The binder covers a mostly helical patch on the Hedgehog N-terminal signalling domain-containing protein, a bacterial target. One helix presents a methionine and a glutamine among several charged side chains, and the end of a neighbouring helix adds an arginine and a leucine. The binder is a nanobody that initially meets this surface with its CDR2 and CDR3 loops.

Target sequence: MLRLKAGVKPKGMQPEILLAIIVARDVCQRLGKECVITSLTDGNHSKNSLHYKGKAVDLRTRDMERGEQAMYRDQMKDRLGDDYDVVLEEDHLHVEFDPK

Starting nanobody: QVQLQESGGGLVQPGGSLRLSCAASGFTFRDYLMSWVRQAPGEGREWVSYISYSGRVTYYADSVKGRFTIARDNVKNTLYLLMDSLKSDDTAVYYCARLDERYLYYFRLEHYDVWGQGTQVTVSS

A model of the two together, with the target as the first chain:
Amino acid sequence: MLRLKAGVKPKGMQPEILLAIIVARDVCQRLGKECVITSLTDGNHSKNSLHYKGKAVDLRTRDMERGEQAMYRDQMKDRLGDDYDVVLEEDHLHVEFDPK
Amino acid sequence: QVQLQESGGGLVQPGGSLRLSCAASGFTFRDYLMSWVRQAPGEGREWVSYISYSGRVTYYADSVKGRFTIARDNVKNTLYLLMDSLKSDDTAVYYCARLDERYLYYFRLEHYDVWGQGTQVTVSS
Repeated sequence: MLRLKAGVKPKGMQPEILLAIIVARDVCQRLGKECVITSLTDGNHSKNSLHYKGKAVDLRTRDMERGEQAMYRDQMKDRLGDDYDVVLEEDHLHVEFDPK
Repeated sequence: QVQLQESGGGLVQPGGSLRLSCAASGFTFRDYLMSWVRQAPGEGREWVSYISYSGRVTYYADSVKGRFTIARDNVKNTLYLLMDSLKSDDTAVYYCARLDERYLYYFRLEHYDVWGQGTQVTVSS
């Protein structure tokens, strides 16, 4: 299942982030976890954040064990390839489209 | 038919090296997560190493980390295990194994649905 957390604003999302979300949903299904989007173009990010350009998404990880979080990160990195940066942060997985 | 076939095993002295190969046929190799698993004489099977679809992500059992390298060639449908600095404790039958597409937990051996016949590696002076 794929869900938006309350307050998440999808307006301005780039198609490349939609691809990342589709991949995330599949990875979560295989982990037996719900895929929850916790931020898109909304929230308080740094001034130059790719979130505000629709080129980033944050995904919930707080309901996962540390090993499951690492598998989530690694599966996302593997499937999306080098045009995406995938960073496991304290309470979410950050995925951004930043082609070389 | 779905098949995995290992090769490259043999007798080697401690400190030596071997390269194992696993030829995959009958399925779309690049769509599957793969592992090497070994079984020492008189023991259960031990997960050794895992590789992701593209080969970008690899994991190793602590007992082999730094000495073994897993790789895959998705054009040739072949999985590899490069074994360096071999020790007597590495003596085992080495199996190539395909993770069932329903699962991601690579350390759960019951989730592997296709196994090769195995290739013997013997490390002895």

All structures and changes in binding described here are computed, not measured in the laboratory. Residues are numbered sequentially along each chain, not by an antibody convention. Every edit is made in the nanobody, and each mutant is built on and compared with the template, the best design so far.

## Mutant 1: Gly55Asn

Gly55Asn adds a side chain to a CDR2 residue that only grazes the target's Asp78. Its predicted effect is to reduce binding. No reliable bound structure emerges, so new contacts cannot be described. Glycine permits backbone angles that strain most other residues, and this loop may need that freedom.

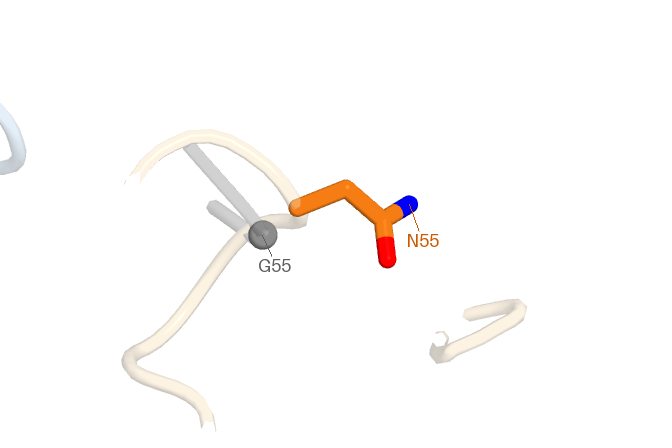
Gly55Asn, with no target residue near enough to draw; close-ups show the old side chain in gray, the new one in orange and target residues in blue. Here and below, any dashes link polar atoms that lie close in one sampled model; the text counts only contacts that most of the models share.

## Mutant 2: Tyr53His

Tyr53His alters a CDR2 residue that hydrogen-bonds to the target's Arg30, rests against Arg79 and reaches Asp78 through a backbone hydrogen bond. The prediction is weaker binding, and the template stays. The mutant cannot be placed with confidence; possibly the shorter ring gives up tyrosine's contacts without finding replacements.

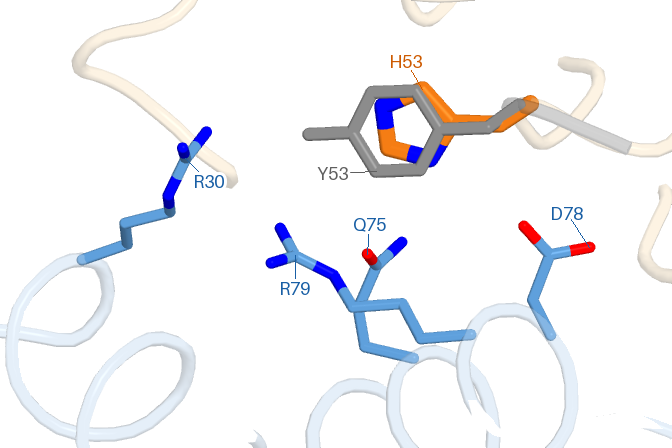
Tyr53His beside the target's Arg30, Gln75, Asp78 and Arg79.

## Mutant 3: Tyr50Phe + Ser54Val + Val57Tyr

These edits all fall in CDR2, where Tyr50 hydrogen-bonds to the target's Gln75, Ser54 hydrogen-bonds to Asp78 through backbone and side chain, and Val57 lies against Asp74. The combination is expected to weaken binding and is dropped. Its bound arrangement is uncertain. Removing hydrogen-bonding hydroxyls is a plausible cost, but no single edit can be blamed.

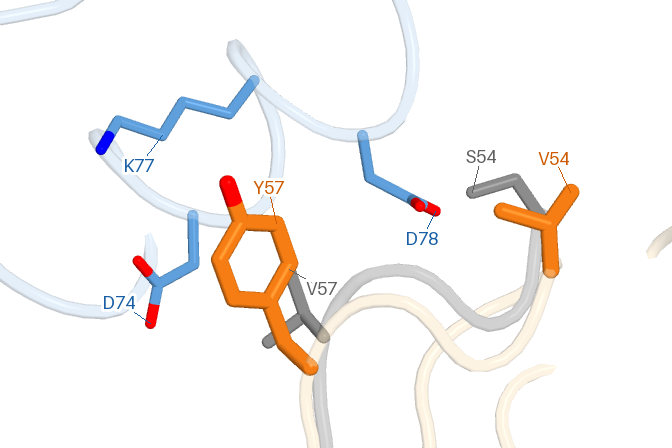
Val57Tyr and Ser54Val near the target's Asp74, Lys77 and Asp78.

## Mutant 4: Tyr105His

In CDR3, Tyr105His replaces a ring that touches the target's Glu68 and Met71 and hydrogen-bonds to the glutamate. The modelled effect is improved binding, and this mutant becomes the template. His105 keeps those contacts and adds the target's Leu31, while the binder's Leu104 reaches the target's Val27. The smaller polar ring may let the loop settle more snugly against both helices.

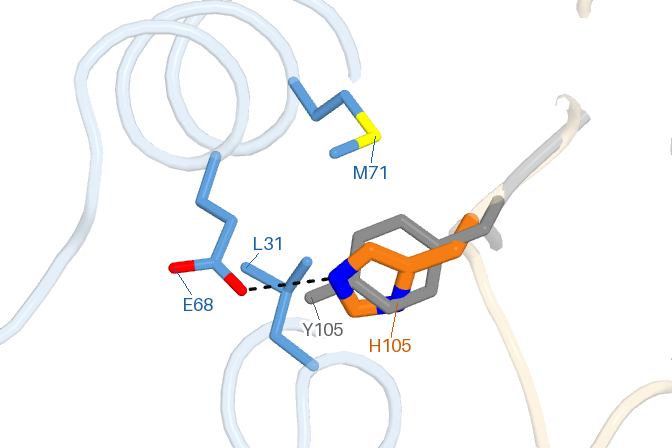
Tyr105His with the target's Leu31, Glu68 and Met71.

## Mutant 5: Tyr106Phe

Tyr106Phe removes the hydroxyl from a CDR3 ring resting on the target's Met71. The computed verdict is worse, so Tyr106 stays. Phenylalanine still touches Met71, and the binder's Arg56 forms a salt bridge with the target's Asp82. These contacts do not explain the decline.

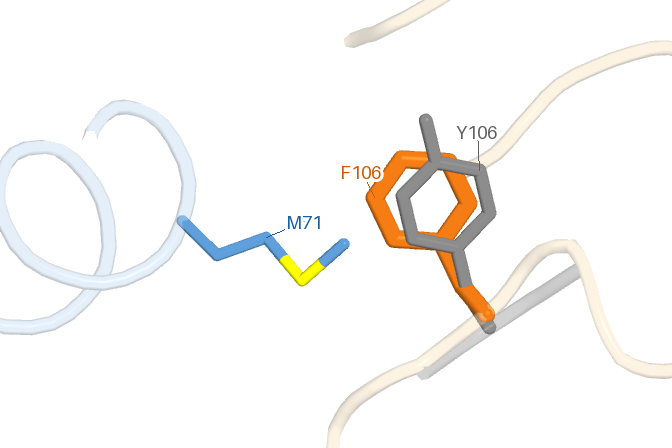
Tyr106Phe next to the target's Met71.

## Mutant 6: Tyr53Gln

Tyr53Gln puts a flexible amide in place of the CDR2 tyrosine that contacts the target's Arg30, Asp78 and Arg79. Binding is expected to strengthen, and the edit is carried forward. Gln53 trades those contacts for a hydrogen bond to the target's Gln75. The binder's Arg56 bridges to the target's Asp82, although Leu104 loses touch with the target's Val27. Since histidine did not help here, the advantage may lie in a slender side chain that can bend toward its partner.

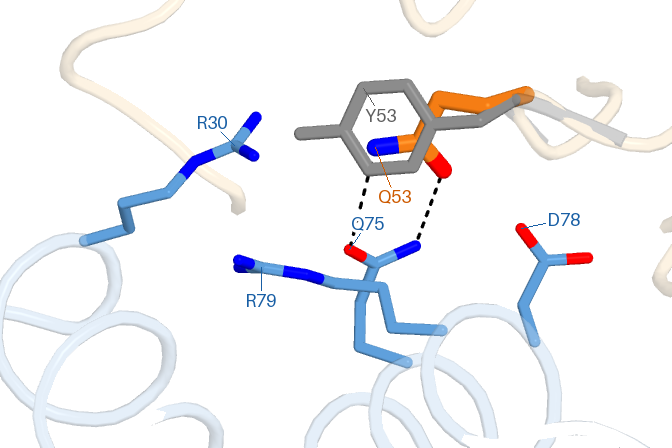
Tyr53Gln among the target's Arg30, Gln75, Asp78 and Arg79.

## Mutant 7: Tyr59His

Tyr59His changes a CDR2 residue that leans on the target's Asp74 and hydrogen-bonds to it. The edit does essentially nothing to predicted binding, and the template is retained. His59 has no persistent target contact, which suggests that the tyrosine's hydrogen bond adds little. An exposed polar contact often merely replaces one with water.

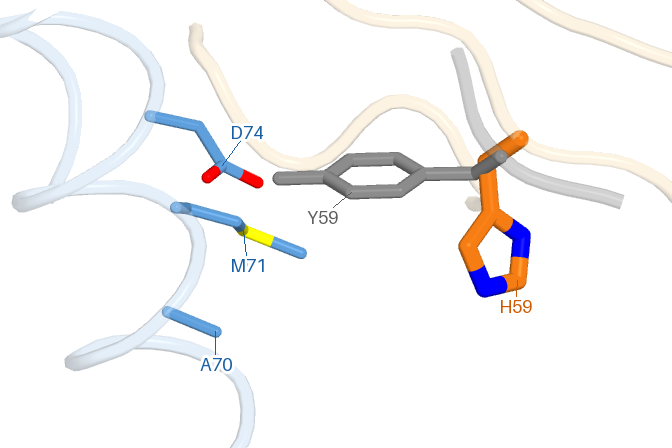
Tyr59His near the target's Ala70, Met71 and Asp74.

## Mutant 8: Leu33Pro + Arg56His + Leu104Phe

Leu33 in CDR1 touches the target's Gln75, and Arg56 in CDR2 pairs with its Asp82. Leu104 in CDR3 nestles among the target's Arg30, Leu31, Met71 and Gln75, with a hydrogen bond between its backbone and that of Arg30. The prediction for replacing them together is far weaker binding, and the set is discarded. No dependable complex emerges. Proline could distort the backbone, histidine could forfeit the salt bridge and phenylalanine could crowd its site, but these effects cannot be separated.

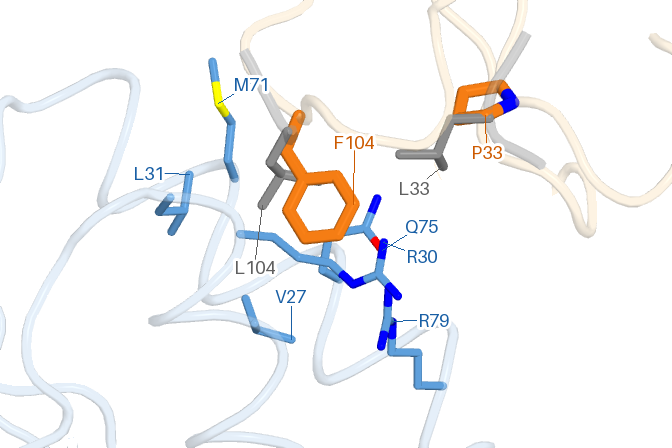
Leu104Phe and Leu33Pro with target residues including Arg30, Leu31, Met71 and Gln75.

## Mutant 9: Tyr59Lys + Tyr103Trp + His105Tyr

Tyr59 hydrogen-bonds to the target's Asp74. In CDR3, Tyr103 brushes the target's Arg30, and His105 meets its Leu31, Glu68 and Met71. These edits are expected to weaken binding greatly and are not kept. The nanobody's placement is unresolved. Reversing the earlier gain at position 105 probably contributes, though the lysine and bulky tryptophan may also matter.

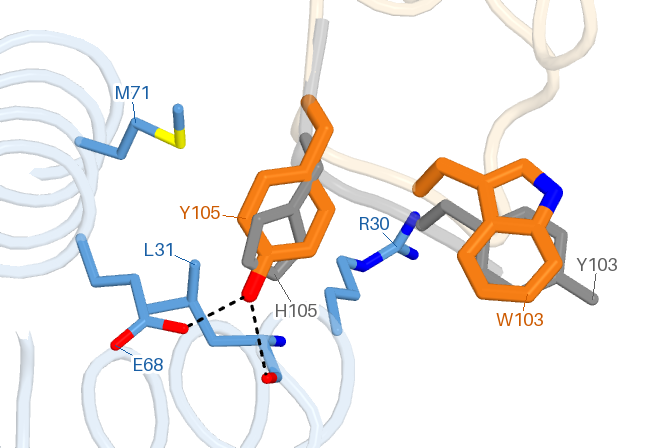
His105Tyr and Tyr103Trp beside the target's Arg30, Leu31, Glu68 and Met71.

## Mutant 10: Leu33Phe + Gly55Leu + Arg102His

Leu33 rests on the target's Gln75, while Gly55 and the CDR3 residue Arg102 only skim its Asp78 and Arg30, respectively. The combined effect is a large fall in predicted binding, so the template stands. There is no trustworthy bound structure to inspect. Losing Gly55 was unfavorable in mutant 1 and may be part of the cause here.

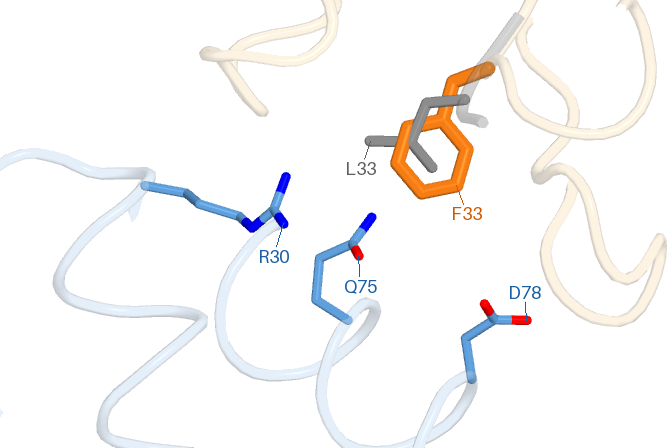
Leu33Phe with the target's Arg30, Gln75 and Asp78.

## Mutant 11: Ser52Gly + Asp100Pro + Tyr103Phe

Ser52 in CDR2 touches and hydrogen-bonds to the target's Asp78. In CDR3, Asp100 has no lasting target contact and Tyr103 just reaches the target's Arg30. The computed verdict is far worse, and none of the edits is adopted. With the complex poorly defined, the lost serine hydroxyl and a proline-constrained loop are only candidate explanations.

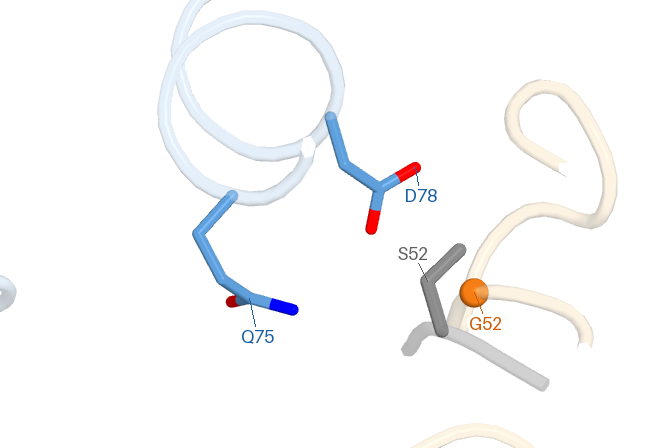
Ser52Gly near the target's Gln75 and Asp78.

## Mutant 12: Ser52Thr + Val57Glu + Tyr106Phe

Here Ser52 starts hydrogen-bonded to the target's Asp78, with Val57 against its Asp74 and Tyr106 against its Met71. The edits are expected to strengthen binding greatly, and all three enter the template.

Thr52 keeps the bond to Asp78 and also touches Asp74. Glu57 lies along the target's Asp74 and Lys77, where the lysine may offset repulsion between the acids. Phe106 covers the target's Gly67 as well as Met71. Elsewhere, the binder's Leu33 and Tyr50 gain contact with Met71, and Tyr50 hydrogen-bonds to Asp74 as Tyr59 lets go of it. The binder's His105 loses its bond to the target's Glu68.

The interface appears to have reseated around the methionine. No edit can take sole credit, and Tyr106Phe, unfavorable alone in an earlier template, may be either helpful here or simply outweighed.

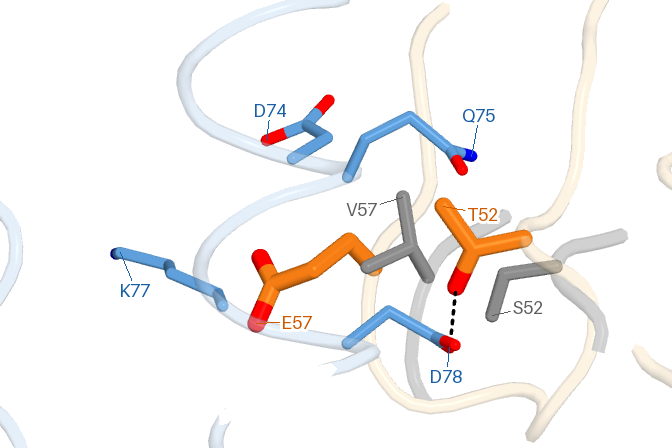
Ser52Thr and Val57Glu with the target's Asp74, Gln75, Lys77 and Asp78.

## Mutant 13: Glu101Asp

Glu101Asp shortens a CDR3 residue whose backbone hydrogen-bonds to the target's Arg30. The modelled effect on binding is negligible, and Glu101 stays. Aspartate makes the same bond, presumably because a main-chain contact depends little on side-chain length.

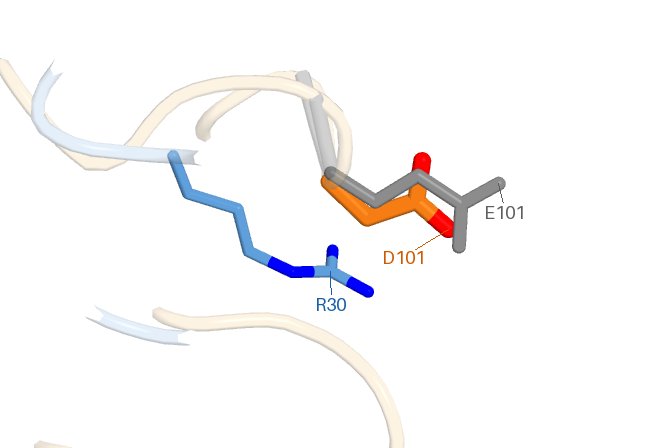
Glu101Asp beside the target's Arg30.

## Mutant 14: Tyr50Phe

Tyr50Phe acts on a CDR2 ring that now lies against the target's Met71 and Asp74 and hydrogen-bonds to the aspartate. The prediction is much weaker binding, so tyrosine is retained. The mutant has no well-defined bound position. Because only the hydroxyl is removed, its bond to Asp74 is probably important.

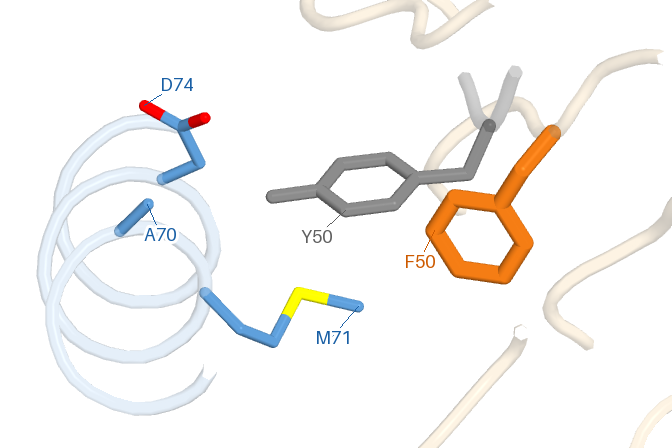
Tyr50Phe with the target's Ala70, Met71 and Asp74.

## Mutant 15: His111Phe

His111Phe places a nonpolar ring at a CDR3 position that has no consistent contact with the target. It is expected to strengthen binding and joins the template. Phe111 makes no stable target contact either, and the binder's Lys65 comes near the target's like-charged Arg66. The contacts do not account for the gain; an indirect effect on loop shape is possible.

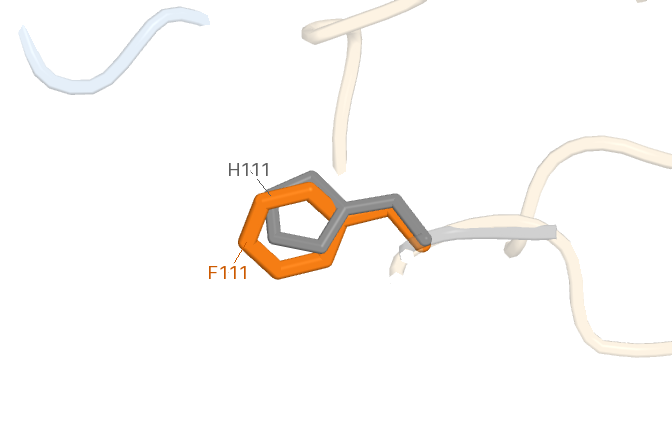
His111Phe, with no target residue close enough to show.

## Mutant 16: Tyr50Ser

Tyr50Ser keeps a hydroxyl but removes the ring that contacts the target's Met71 and Asp74. The effect is a steep drop in predicted binding, and the edit is rejected. Ser50 has no steady hold on the target. The binder's Leu33, Thr52 and Glu57 lose contact with the target's Met71, Asp74 and Lys77, respectively. Its Tyr59 regains the target's Asp74, and His105 regains Glu68 and Met71, apparently without compensating. Together with Tyr50Phe, this suggests that the site needs a hydroxyl held out on a long, rigid side chain.

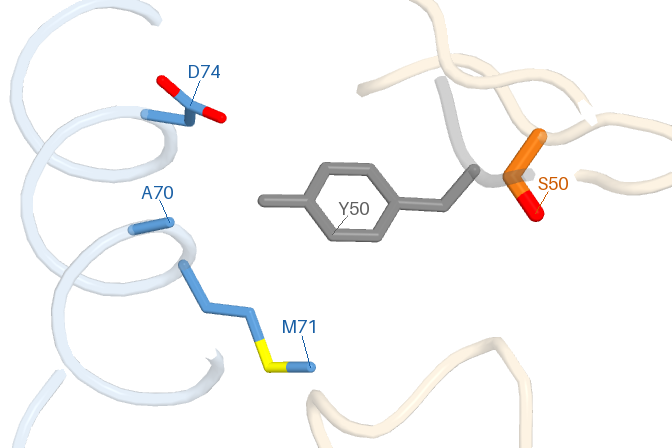
Tyr50Ser near the target's Ala70, Met71 and Asp74.

## Mutant 17: Leu33Glu

Leu33Glu introduces a charge where CDR1 touches the target's Met71. The computed verdict is far worse, and leucine stays. No convincing complex is obtained, but burying a carboxylate against methionine, near an acidic stretch of helix, would probably be costly.

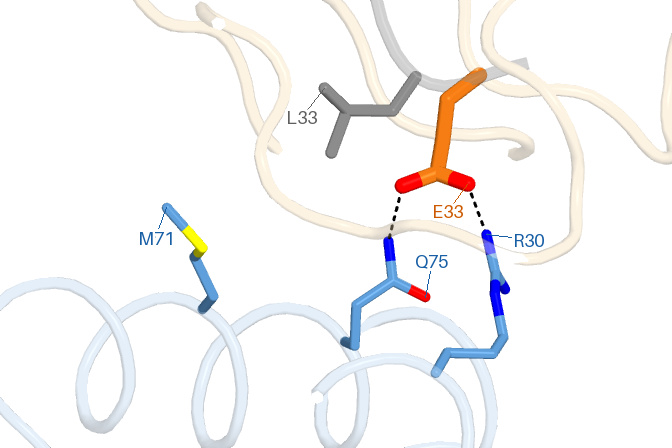
Leu33Glu with the target's Arg30, Met71 and Gln75.

## Mutant 18: Tyr50Phe

Tyr50Phe is now made in the template carrying Phe111, where Tyr50 still touches the target's Met71 and hydrogen-bonds to its Asp74. Binding is expected to weaken sharply, and the template is unchanged. The bound arrangement is again uncertain, and the repeated loss supports a role for the hydroxyl.

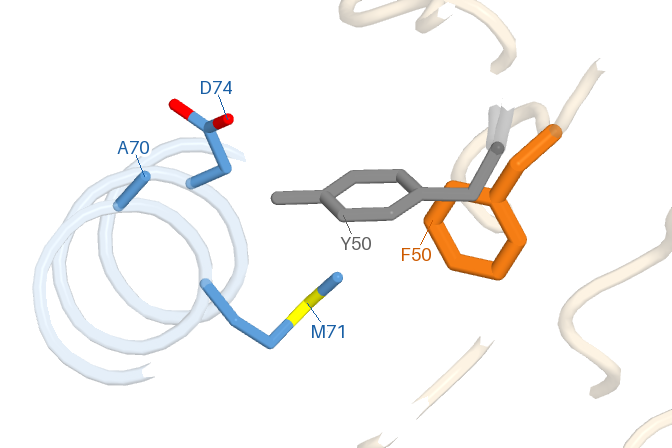
Tyr50Phe beside the target's Ala70, Met71 and Asp74.

## Mutant 19: Gln53Trp

Gln53Trp exchanges the CDR2 amide that hydrogen-bonds to the target's Gln75 for a large aromatic group. Its predicted effect is to reduce binding greatly, so glutamine remains. New contacts cannot be assigned reliably. Tyrosine, histidine and tryptophan all fare less well than glutamine, suggesting that a flexible polar chain suits this site better than a ring.

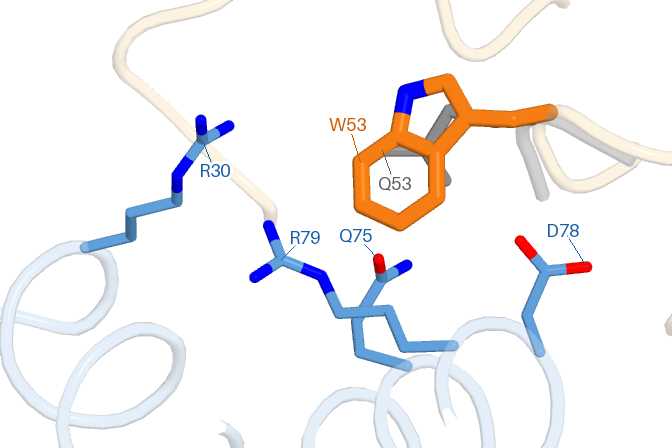
Gln53Trp among the target's Arg30, Gln75, Asp78 and Arg79.

## The resulting design

The best design is mutant 15, which carries Ser52Thr + Tyr53Gln + Val57Glu + Tyr105His + Tyr106Phe + His111Phe. It is predicted to bind far better than the starting nanobody, and its interface is modelled with confidence.

Final sequence: QVQLQESGGGLVQPGGSLRLSCAASGFTFRDYLMSWVRQAPGEGREWVSYITQSGRETYYADSVKGRFTIARDNVKNTLYLLMDSLKSDDTAVYYCARLDERYLHFFRLEFYDVWGQGTQVTVSS

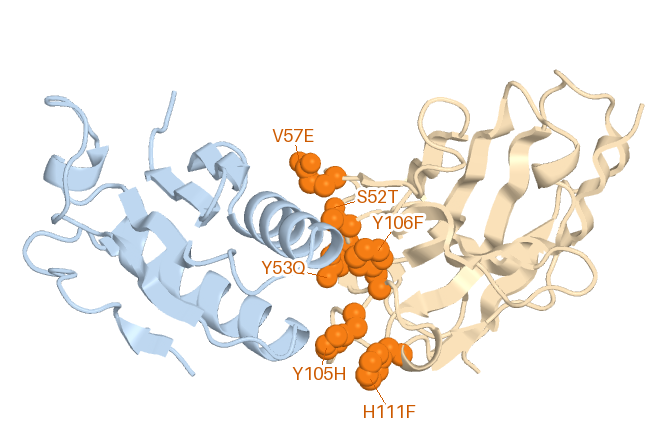
The whole final complex, with the target in pale blue, the binder in pale orange and side chains that differ from the start as orange spheres.

The predictions favor a binder that surrounds the target's Met71 with nonpolar surface, supplied here by Leu33, Tyr50, Leu104 and Phe106. The binder's Leu104 also spans to Val27, Arg30 and Leu31 on the neighbouring target helix. Beside it, a compact histidine at 105 is preferred to tyrosine and hydrogen-bonds to the backbone of the target's Leu31.

Along the polar part of the site, they favor well-placed hydrogen bonds from CDR2: tyrosine at 50 for the target's Asp74, small hydroxyl-bearing residues at 52 and 54 for its Asp78, and glutamine at 53 for its Gln75. Arginine at 56 complements the target's Asp82. Binder positions 59 and 101 tolerate histidine and aspartate, respectively, where tested, and phenylalanine at 111 helps without steady target contact.

The predictions argue against removing either the hydroxyl or the ring of the binder's Tyr50, placing an acid at 33 or a ring at 53, and replacing Gly55. Prolines at 33 and 100 and larger rings at 103 and 104 are also suspect, although they appear only in combination with other edits.